How can a binder cover an oily patch of protein while accommodating the charges around it? The site on this target, a DUF4034 domain-containing protein from Planctomycetales, mixes aromatic and aliphatic side chains, which favor burial, with acidic and basic ones, which need water or a polar partner.

The target sequence is: MEARVRVRWQKLVDAFHMDNLPGFKPWDAVAVDALKGLSSGEHHVACFLLGVWDPGNRDWQHPRFDVIEAMAAWDPNCRRAFLLWAEDPFWP

The starting design, an 86-residue minibinder that meets the target with helices 1 and 4, is: SWGDVRFMRKVLVLAVLVLLSGGDKEVIEEAKRRIEELMEEYEVEPDVRKLVEELYGKLDDENALKEAIRELWQKIIDVVIELRKQ

Predicted structure:
């Protein structure tokens, strides 16, 4: 069950195509939170994934996910990845 | 309840699709119809119902809708946090 959750989570992360940055494959939330110099789209991906990964963590360096700013910054692929998660959400 | 989360995320998807459509009249009317069906289908807490009713009334006002989407997202997160403490 724990392994199935990790596989499902990594599939969600992979849908955003962030493989060239440290911490997205394999998923490492601490590494992702430490990233600097992200583009606007990448920033919102990090905010989203960290916010779903541990929604109660108020100590993330990245701010809370802003759906509106993300929809403005994201390409169609990232928008689709978010909406597919939202249609069948899970919380790791 | 997790039912409240399930209800709110369905509304969230509809609201985001309205936003991305640029306020397309057909998309707005379909979203209204679907939200009405969801409000009849789900039994949710009064505060969740009120939040969605307010969003429903804002679907054709882009700036108001944006703020309603932000509020809905935060409510989803807050409810998930509370459910995970149990």
């Amino acid at each position: 069950m724990e392994a199935r959750v990790r596989v499902r989570w990594q599939k969600l992360v992979d849908a955003f195509h962030m493989d060239n940055l440290p911490g997205f494959k394999p998923w490492d939330a601490v590494a992702v939170d430490a990233l600097k110099g992200l583009s606007s789209g990448e920033h919102h991906v990090a905010c989203f994934l960290l916010g779903v990964w541990d929604p109660g963590n108020r100590d993330w360096q990245h701010p809370r996910f802003d759906v509106i700013e993300a929809m403005a910054a994201w390409d169609p692929n990232c928008r689709r990845a978010f909406l597919l998660w939202a249609e069948d959400p899970f919380w790791p | 309840s997790w039912g409240d989360v399930r209800f709110m995320r369905k509304v969230l998807v509809l609201a985001v699709l309205v936003l991305l459509s640029g306020g397309d009249k057909e998309v707005i009317e379909e979203a209204k119809r679907r939200i009405e069906e969801l409000m009849e289908e789900y039994e949710v807490e009064p505060d969740v119902r009120k939040l969605v009713e307010e969003l429903y009334g804002k679907l054709d006002d882009e700036n108001a809708l944006k703020e309603a989407i932000r509020e809905l997202w935060q409510k989803i997160i807050d409810v998930v946090i509370e459910l995970r403490k149990q």

All structures and binding outcomes here are computer predictions, not measurements.

## Variant 1: V16A

Q: V16, in binder helix 1, rests against target M71 and L83. Would V16A disrupt binding to the target?

A: Yes, predicted binding is severely disrupted. The variant cannot be placed reliably on the target, so its contacts are unknown. Alanine may be too small to fill the space between these hydrophobic residues.

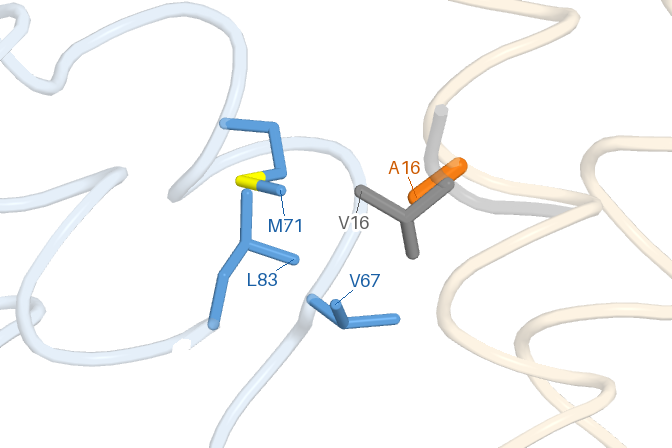
V16A near target V67, M71 and L83, with the old side chain gray, the new one orange and target residues blue. Here and below, any dashes link polar atoms that lie close in one sampled model; a bond that most other predictions lack is treated as absent in the text.

## Variant 2: L12H

Q: Binder L12, in helix 1, only grazes target F82. Would L12H make the binder better?

A: Probably not; it looks far worse. Histidine settles against target V67, while binder I69 and W73 lose their contacts with that residue. A polar ring probably intrudes on the hydrophobic packing.

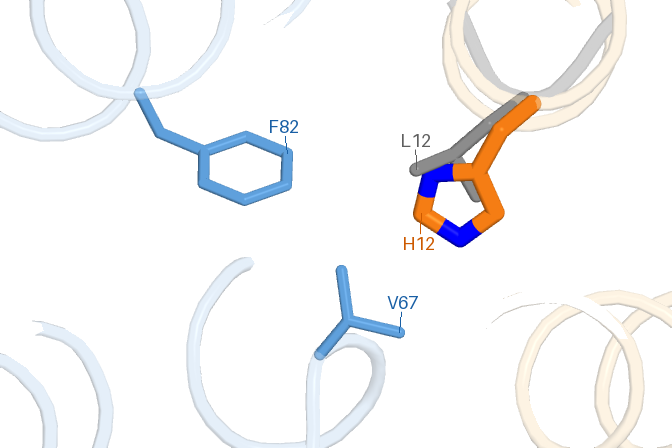
L12H beside target V67 and F82.

## Variant 3: I69S

Q: I69, in binder helix 4, lies against target V67 and I68. Does the I69S variant bind less or more avidly than the best design so far?

A: Much less avidly, the prediction says. Serine hardly reaches either residue, and contacts from binder L20 to target M71 and binder W73 to target V67 disappear. A small polar side chain likely leaves this cluster unsupported.

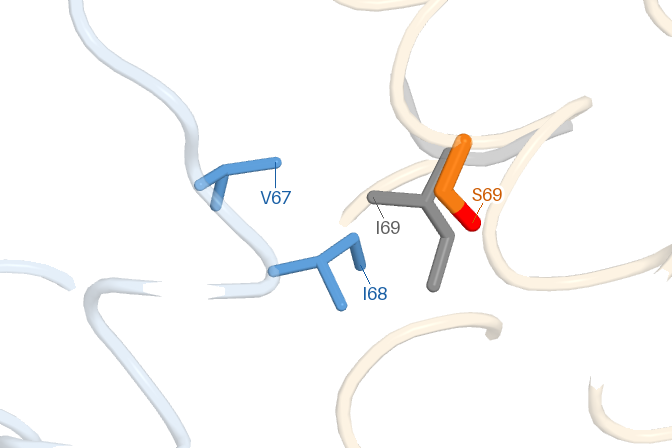
I69S beside target V67 and I68.

## Variant 4: L20Y and R84K

Q: Binder L20, in helix 1, touches target M71 and R79. Binder R84, in helix 4, touches target P55 and hydrogen-bonds to the P92 backbone. Do L20Y and R84K cost us anything in binding?

A: Yes, much of the predicted binding is lost. Tyrosine keeps target M71 and trades R79 for a hydrogen bond to the A72 backbone. Lysine lies against target W91 and bonds to the backbone of W91 and P92. Binder V13 loses target E87, and binder V16 loses target L83. The new hydrogen bonds may not repay the lost packing, though neither substitution can be blamed alone.

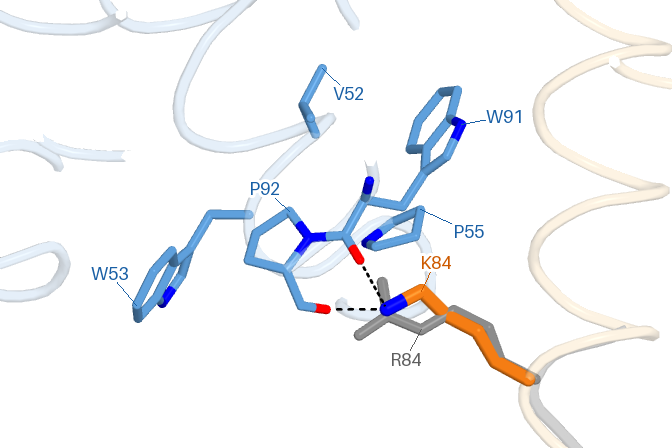
R84K near target V52, W53, P55, W91 and P92.

## Variant 5: R70M

Q: Binder R70, in helix 4, forms a salt bridge with target D66 and leans on I68. Would R70M disrupt binding?

A: Yes, modelled binding falls sharply. Methionine touches both target residues but has no charge to pair with D66, which suggests that the salt bridge is what matters here.

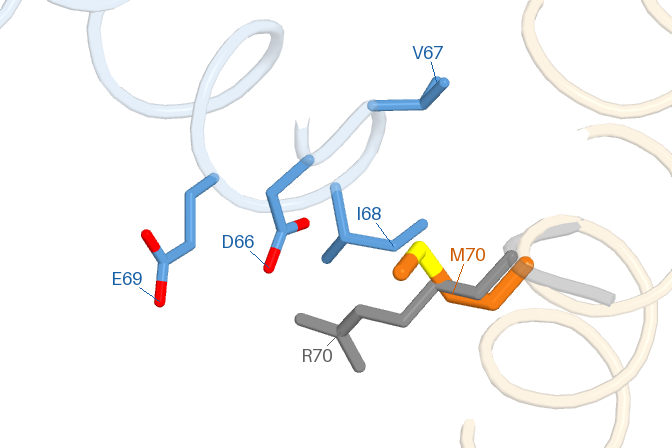
R70M near target D66, V67, I68 and E69.

## Variant 6: L20G and I77L

Q: Binder L20 contacts target M71 and R79, while binder I77, in helix 4, contacts target P55 and W91. Would L20G with I77L make the binder better?

A: Probably not; it looks much worse. Glycine makes no lasting contact, leucine keeps only target W91, and binder W73 loses target F82. Glycine removes a side chain and may loosen the helix, but its effect cannot be separated from leucine's.

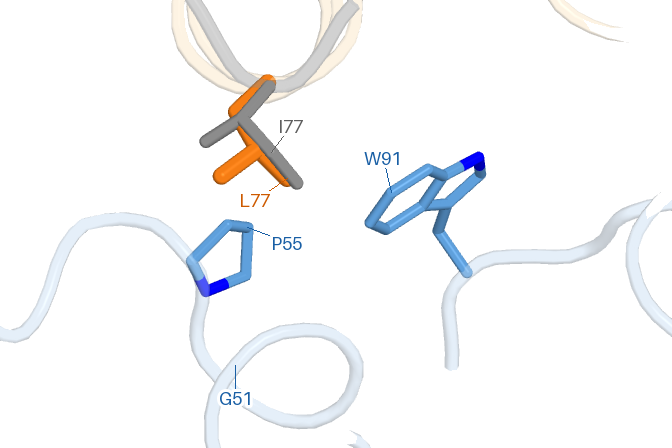
I77L near target G51, P55 and W91.

## Variant 7: R6E and I77V

Q: Binder R6, in helix 1, has no lasting target contact, and binder I77 touches target P55 and W91. Does the variant with R6E and I77V bind less or more avidly than the best design so far, still the starting one?

A: More avidly, by prediction, and both substitutions are carried forward. E6 also stays off the target, and V77 only brushes target P55 and W91. Binder R9 gains a salt bridge with target E87, while binder W2 loses target W91. The charge reversal or the smaller side chain may let the helices settle differently, but neither is tested alone.

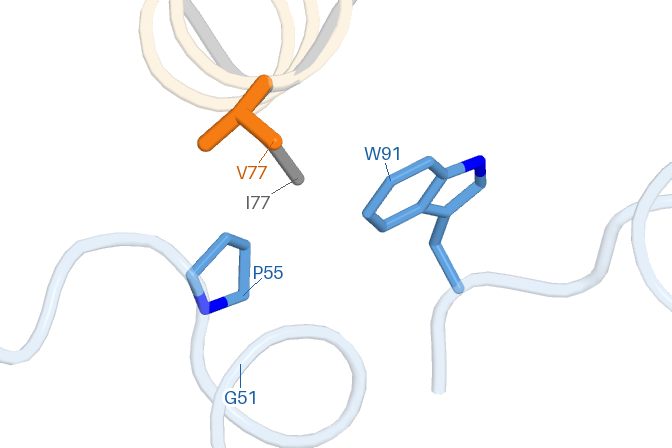
I77V near target G51, P55 and W91.

## Variant 8: V80Y

Q: Binder V80, in helix 4, sits against target W91. Does V80Y cost us anything in binding?

A: Yes, the computed loss is large. Tyrosine reaches target P55 as well as W91. In helix 1, binder V13 gains target L83, but binder R9 loses all its contacts with target E87. The bulky, rigid ring may shift how the whole binder sits.

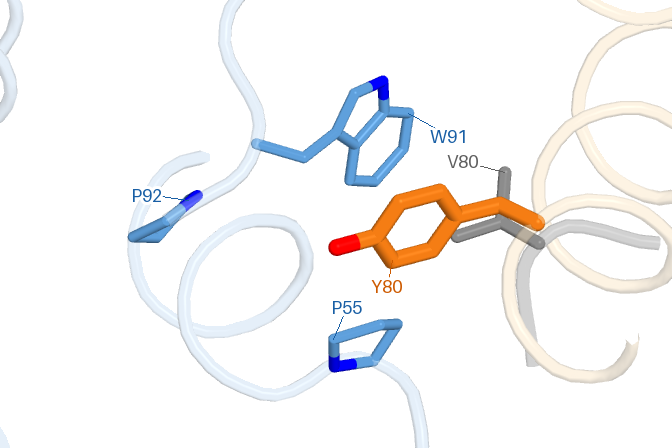
V80Y near target P55, W91 and P92.

## Variant 9: V13T

Q: Binder V13, in helix 1, meets target A86 and E87. Would V13T disrupt binding?

A: Yes, binding is predicted to weaken. Threonine keeps target E87 but loses A86, and the salt bridge from binder R9 disappears. Threonine is close to valine in shape, so the likely trouble is a hydroxyl where a methyl group fits better.

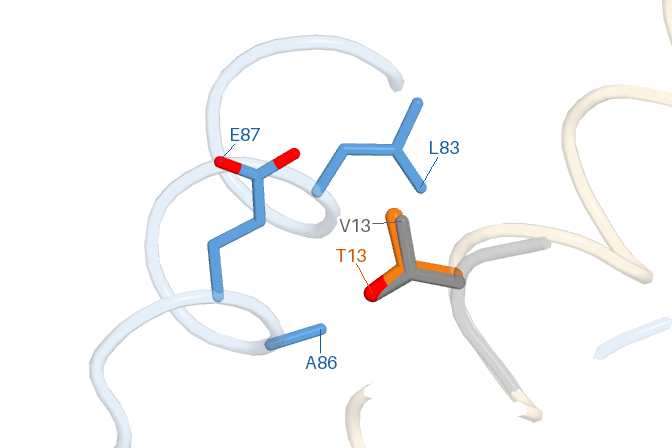
V13T near target L83, A86 and E87.

## Variant 10: V80M

Q: Binder V80 rests on the ring of target W91. Would V80M make the binder better?

A: Probably not; it looks unchanged, and valine stays. Methionine contacts target P55 instead, and binder W2 gains target P92. Binder R9 exchanges its contacts with target E87 for W85 and A86. A flexible chain may be easier to accommodate than tyrosine, and the R9 salt bridge appears dispensable.

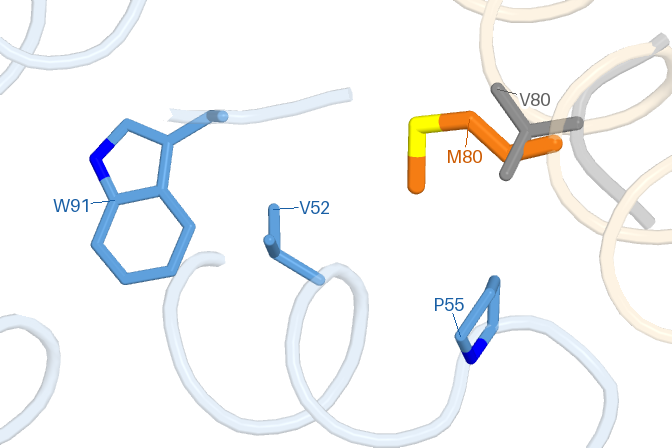
V80M near target V52, P55 and W91.

## Variant 11: I76M

Q: Binder I76, in helix 4, also lies against target W91. Does the I76M variant bind less or more avidly than the best design so far?

A: Less avidly, as modelled. Methionine still touches W91. Binder R9 gains target A86 but loses its packing and salt bridge with target E87, which binder V13 also leaves. The local contact does not explain the decline, though branched isoleucine may fit the ring more firmly.

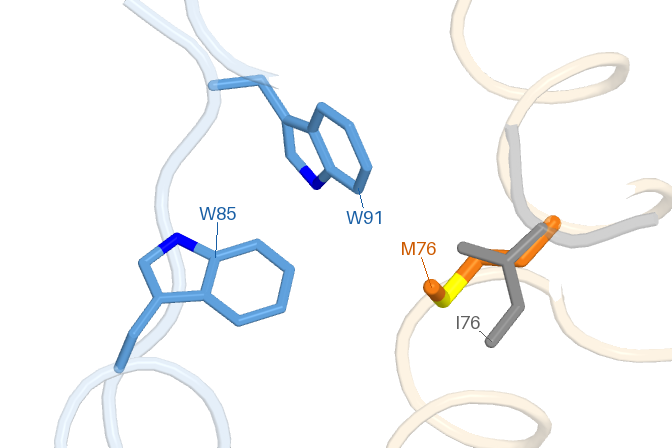
I76M beside target W85 and W91.

## Variant 12: R9A

Q: Binder R9, in helix 1, touches target E87 and P89, forming both a salt bridge and a backbone hydrogen bond with E87. Does R9A cost us anything in binding?

A: No, it gains predicted binding, and R9A joins the best design so far. Alanine keeps only target P89. However, binder K10 now hydrogen-bonds to the target E87 backbone, and binder W2 and V13 regain target W91 and L83, respectively. Removing the long arginine plausibly lets helix 1 seat better.

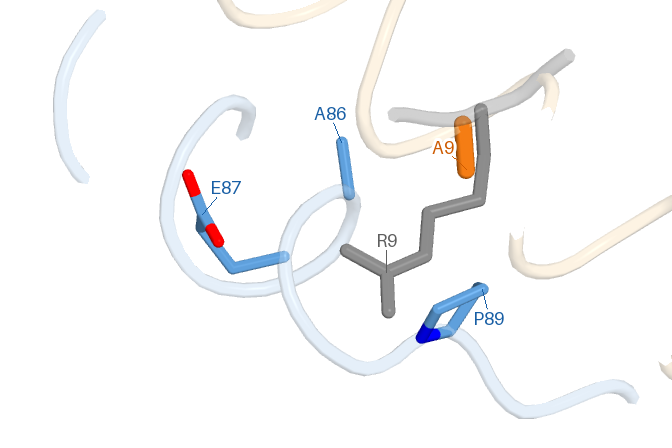
R9A near target A86, E87 and P89.

## Variant 13: Q74L

Q: Binder Q74, in helix 4, now only skims target R64. Would Q74L disrupt binding?

A: No, predicted binding looks undisturbed. Leucine makes the same glancing contact, so this position probably contributes little. Glutamine stays.

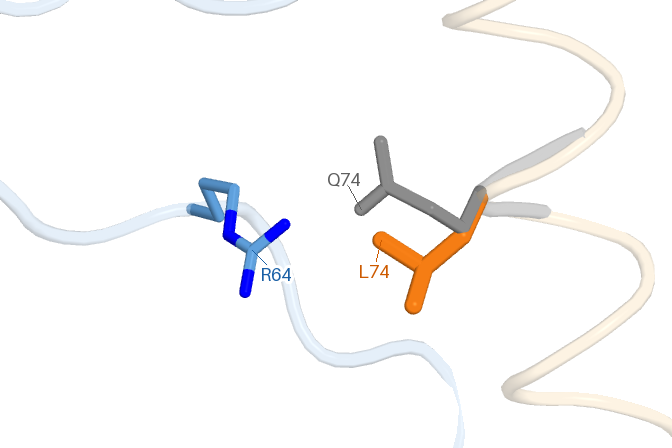
Q74L beside target R64.

## Variant 14: L19M and K66E

Q: Binder L19, in helix 1, grazes target I68, and binder K66, in helix 4, rests against it. Would L19M with K66E make the binder better?

A: Probably not; it looks unchanged, and neither is kept. Methionine contacts target I68 and M71, while glutamate retains I68. Position 66 may rely on its carbon chain more than its charge, although the two substitutions could offset each other.

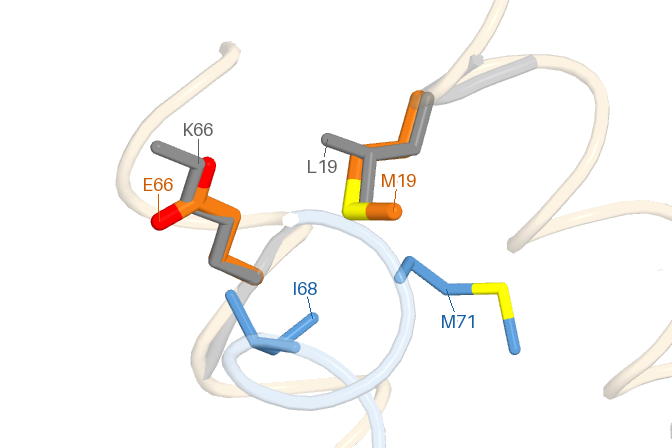
L19M and K66E near target I68 and M71.

## Variant 15: V16I

Q: Binder V16 sits against target M71 and L83. Does the V16I variant bind less or more avidly than the best design so far?

A: About equally avidly, by prediction, so valine stays. Isoleucine adds target F82, but binder I69 and W73 lose target V67. The extra carbon seems to gain packing in one place at the expense of another.

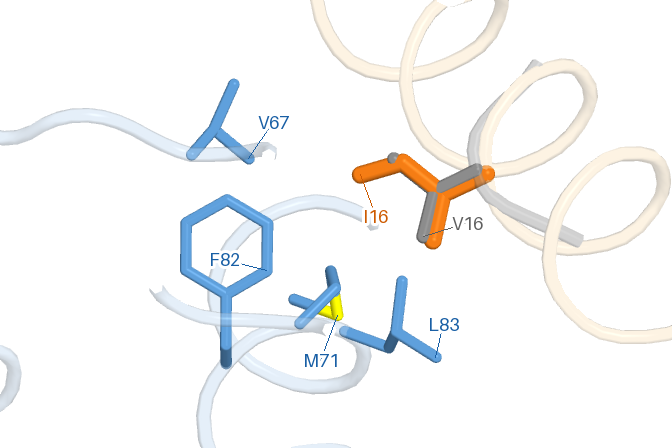
V16I near target V67, M71, F82 and L83.

## Variant 16: V80P

Q: Binder V80 meets target W91 from late in helix 4. Does V80P cost us anything in binding?

A: Yes, computed binding drops. Proline still touches target W91, as binder V5 now does, but binder K10 and R84 lose their hydrogen bonds to the target backbone. Proline lacks the amide hydrogen that a helix uses and probably distorts this one.

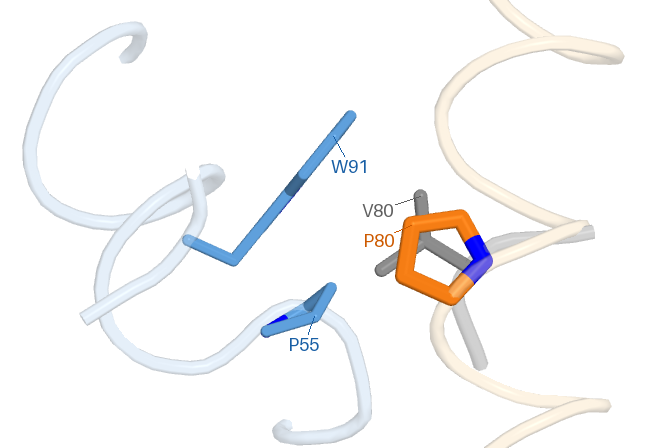
V80P beside target P55 and W91.

## Variant 17: Q74N and R84M

Q: Binder Q74 brushes target R64, while binder R84 touches target P55 and hydrogen-bonds to the P92 backbone. Would Q74N with R84M disrupt binding?

A: No, modelled binding holds, though the pair is not adopted. Asparagine makes no persistent contact, and methionine lies against target P55 and W91. Added hydrophobic packing may make up for the missing hydrogen bond.

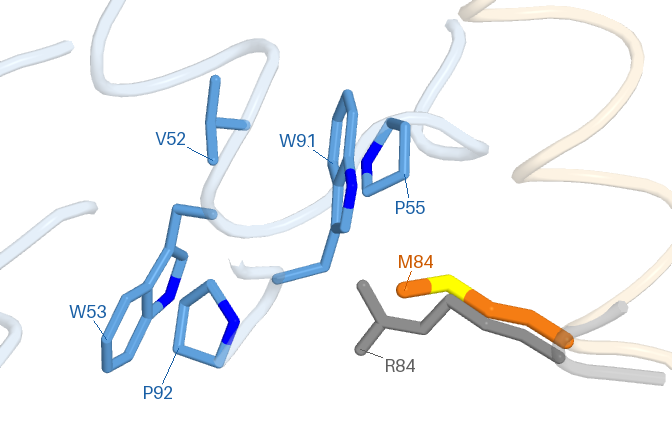
R84M near target V52, W53, P55, W91 and P92.

## Variant 18: L20F and V80I

Q: Binder L20 contacts target M71 and R79, and binder V80 contacts target W91. Would L20F with V80I make the binder better?

A: Probably not; it looks worse. Phenylalanine keeps target M71 but swaps R79 for A72. Isoleucine keeps target W91, where binder V5 replaces binder W2. Binder K10 loses its hydrogen bond to target E87, and binder V16 loses target L83. That last loss also accompanies L20Y, hinting that a ring at position 20 displaces helix 1, though neither variant isolates it.

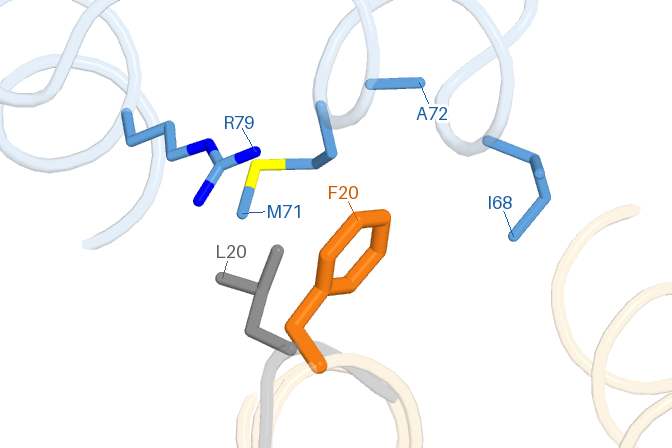
L20F near target I68, M71, A72 and R79.

## Variant 19: L17F

Q: Binder L17, in helix 1, scarcely reaches target L83. Does the L17F variant bind less or more avidly than the best design so far?

A: About equally avidly, as computed, and leucine stays. Phenylalanine makes fuller contact with L83, but the contacts do not show why this brings no gain.

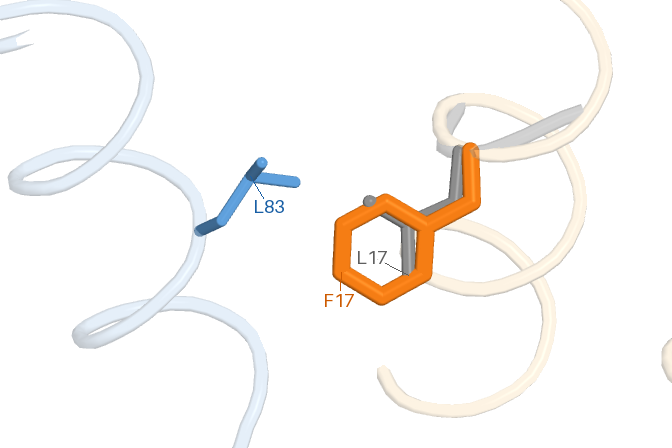
L17F beside target L83.

## The resulting design

The best design overall is variant 12, which carries R6E, R9A and I77V. It is predicted to bind far better than the starting design, with a confidently modelled interface.

Its sequence is: SWGDVEFMAKVLVLAVLVLLSGGDKEVIEEAKRRIEELMEEYEVEPDVRKLVEELYGKLDDENALKEAIRELWQKIVDVVIELRKQ

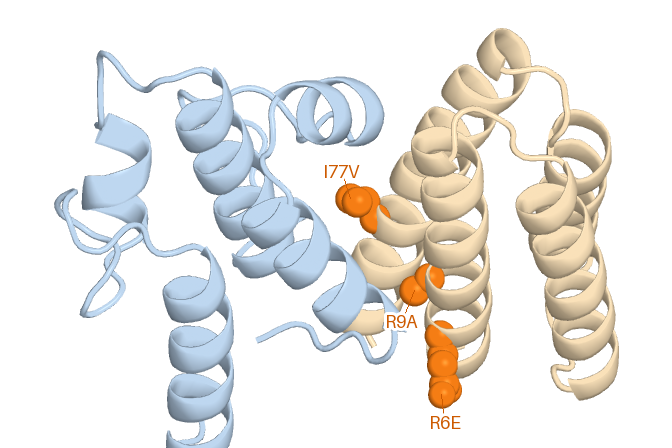
The final complex, with the target pale blue, the binder pale orange and the side chains that differ from the start as orange spheres.

## What this target wants from a binder

The predictions favor a closely fitted hydrophobic face spread over two helices. Binder W73, never substituted here, contacts target F48, F65, V67, F82 and W85. Nearby, binder I69 covers target V67 and I68, and binder V13, V16 and L20 line the surface formed by target M71, R79, L83 and A86. Medium aliphatic side chains suit these positions, with valine or isoleucine acceptable at 16. Binder W2, I76 and V80 gather around target W91. Isoleucine is favored over methionine at 76, while 80 accepts valine or methionine.

Among polar contacts, the predictions favor keeping binder R70, which pairs with target D66 and E69 in the final design. At binder position 9 they prefer alanine, even though arginine can make more contacts itself. Binder E6 and V77 are favored as a pair. Binder positions 17 and 74 look tolerant, as do 19, 66 and 84 in certain paired substitutions.

The predictions argue against polar side chains at binder positions 12, 13 and 69, alanine at 16, and tyrosine or proline at 80. Glycine and aromatic rings at 20 are also suspect, although each appears only alongside a second substitution.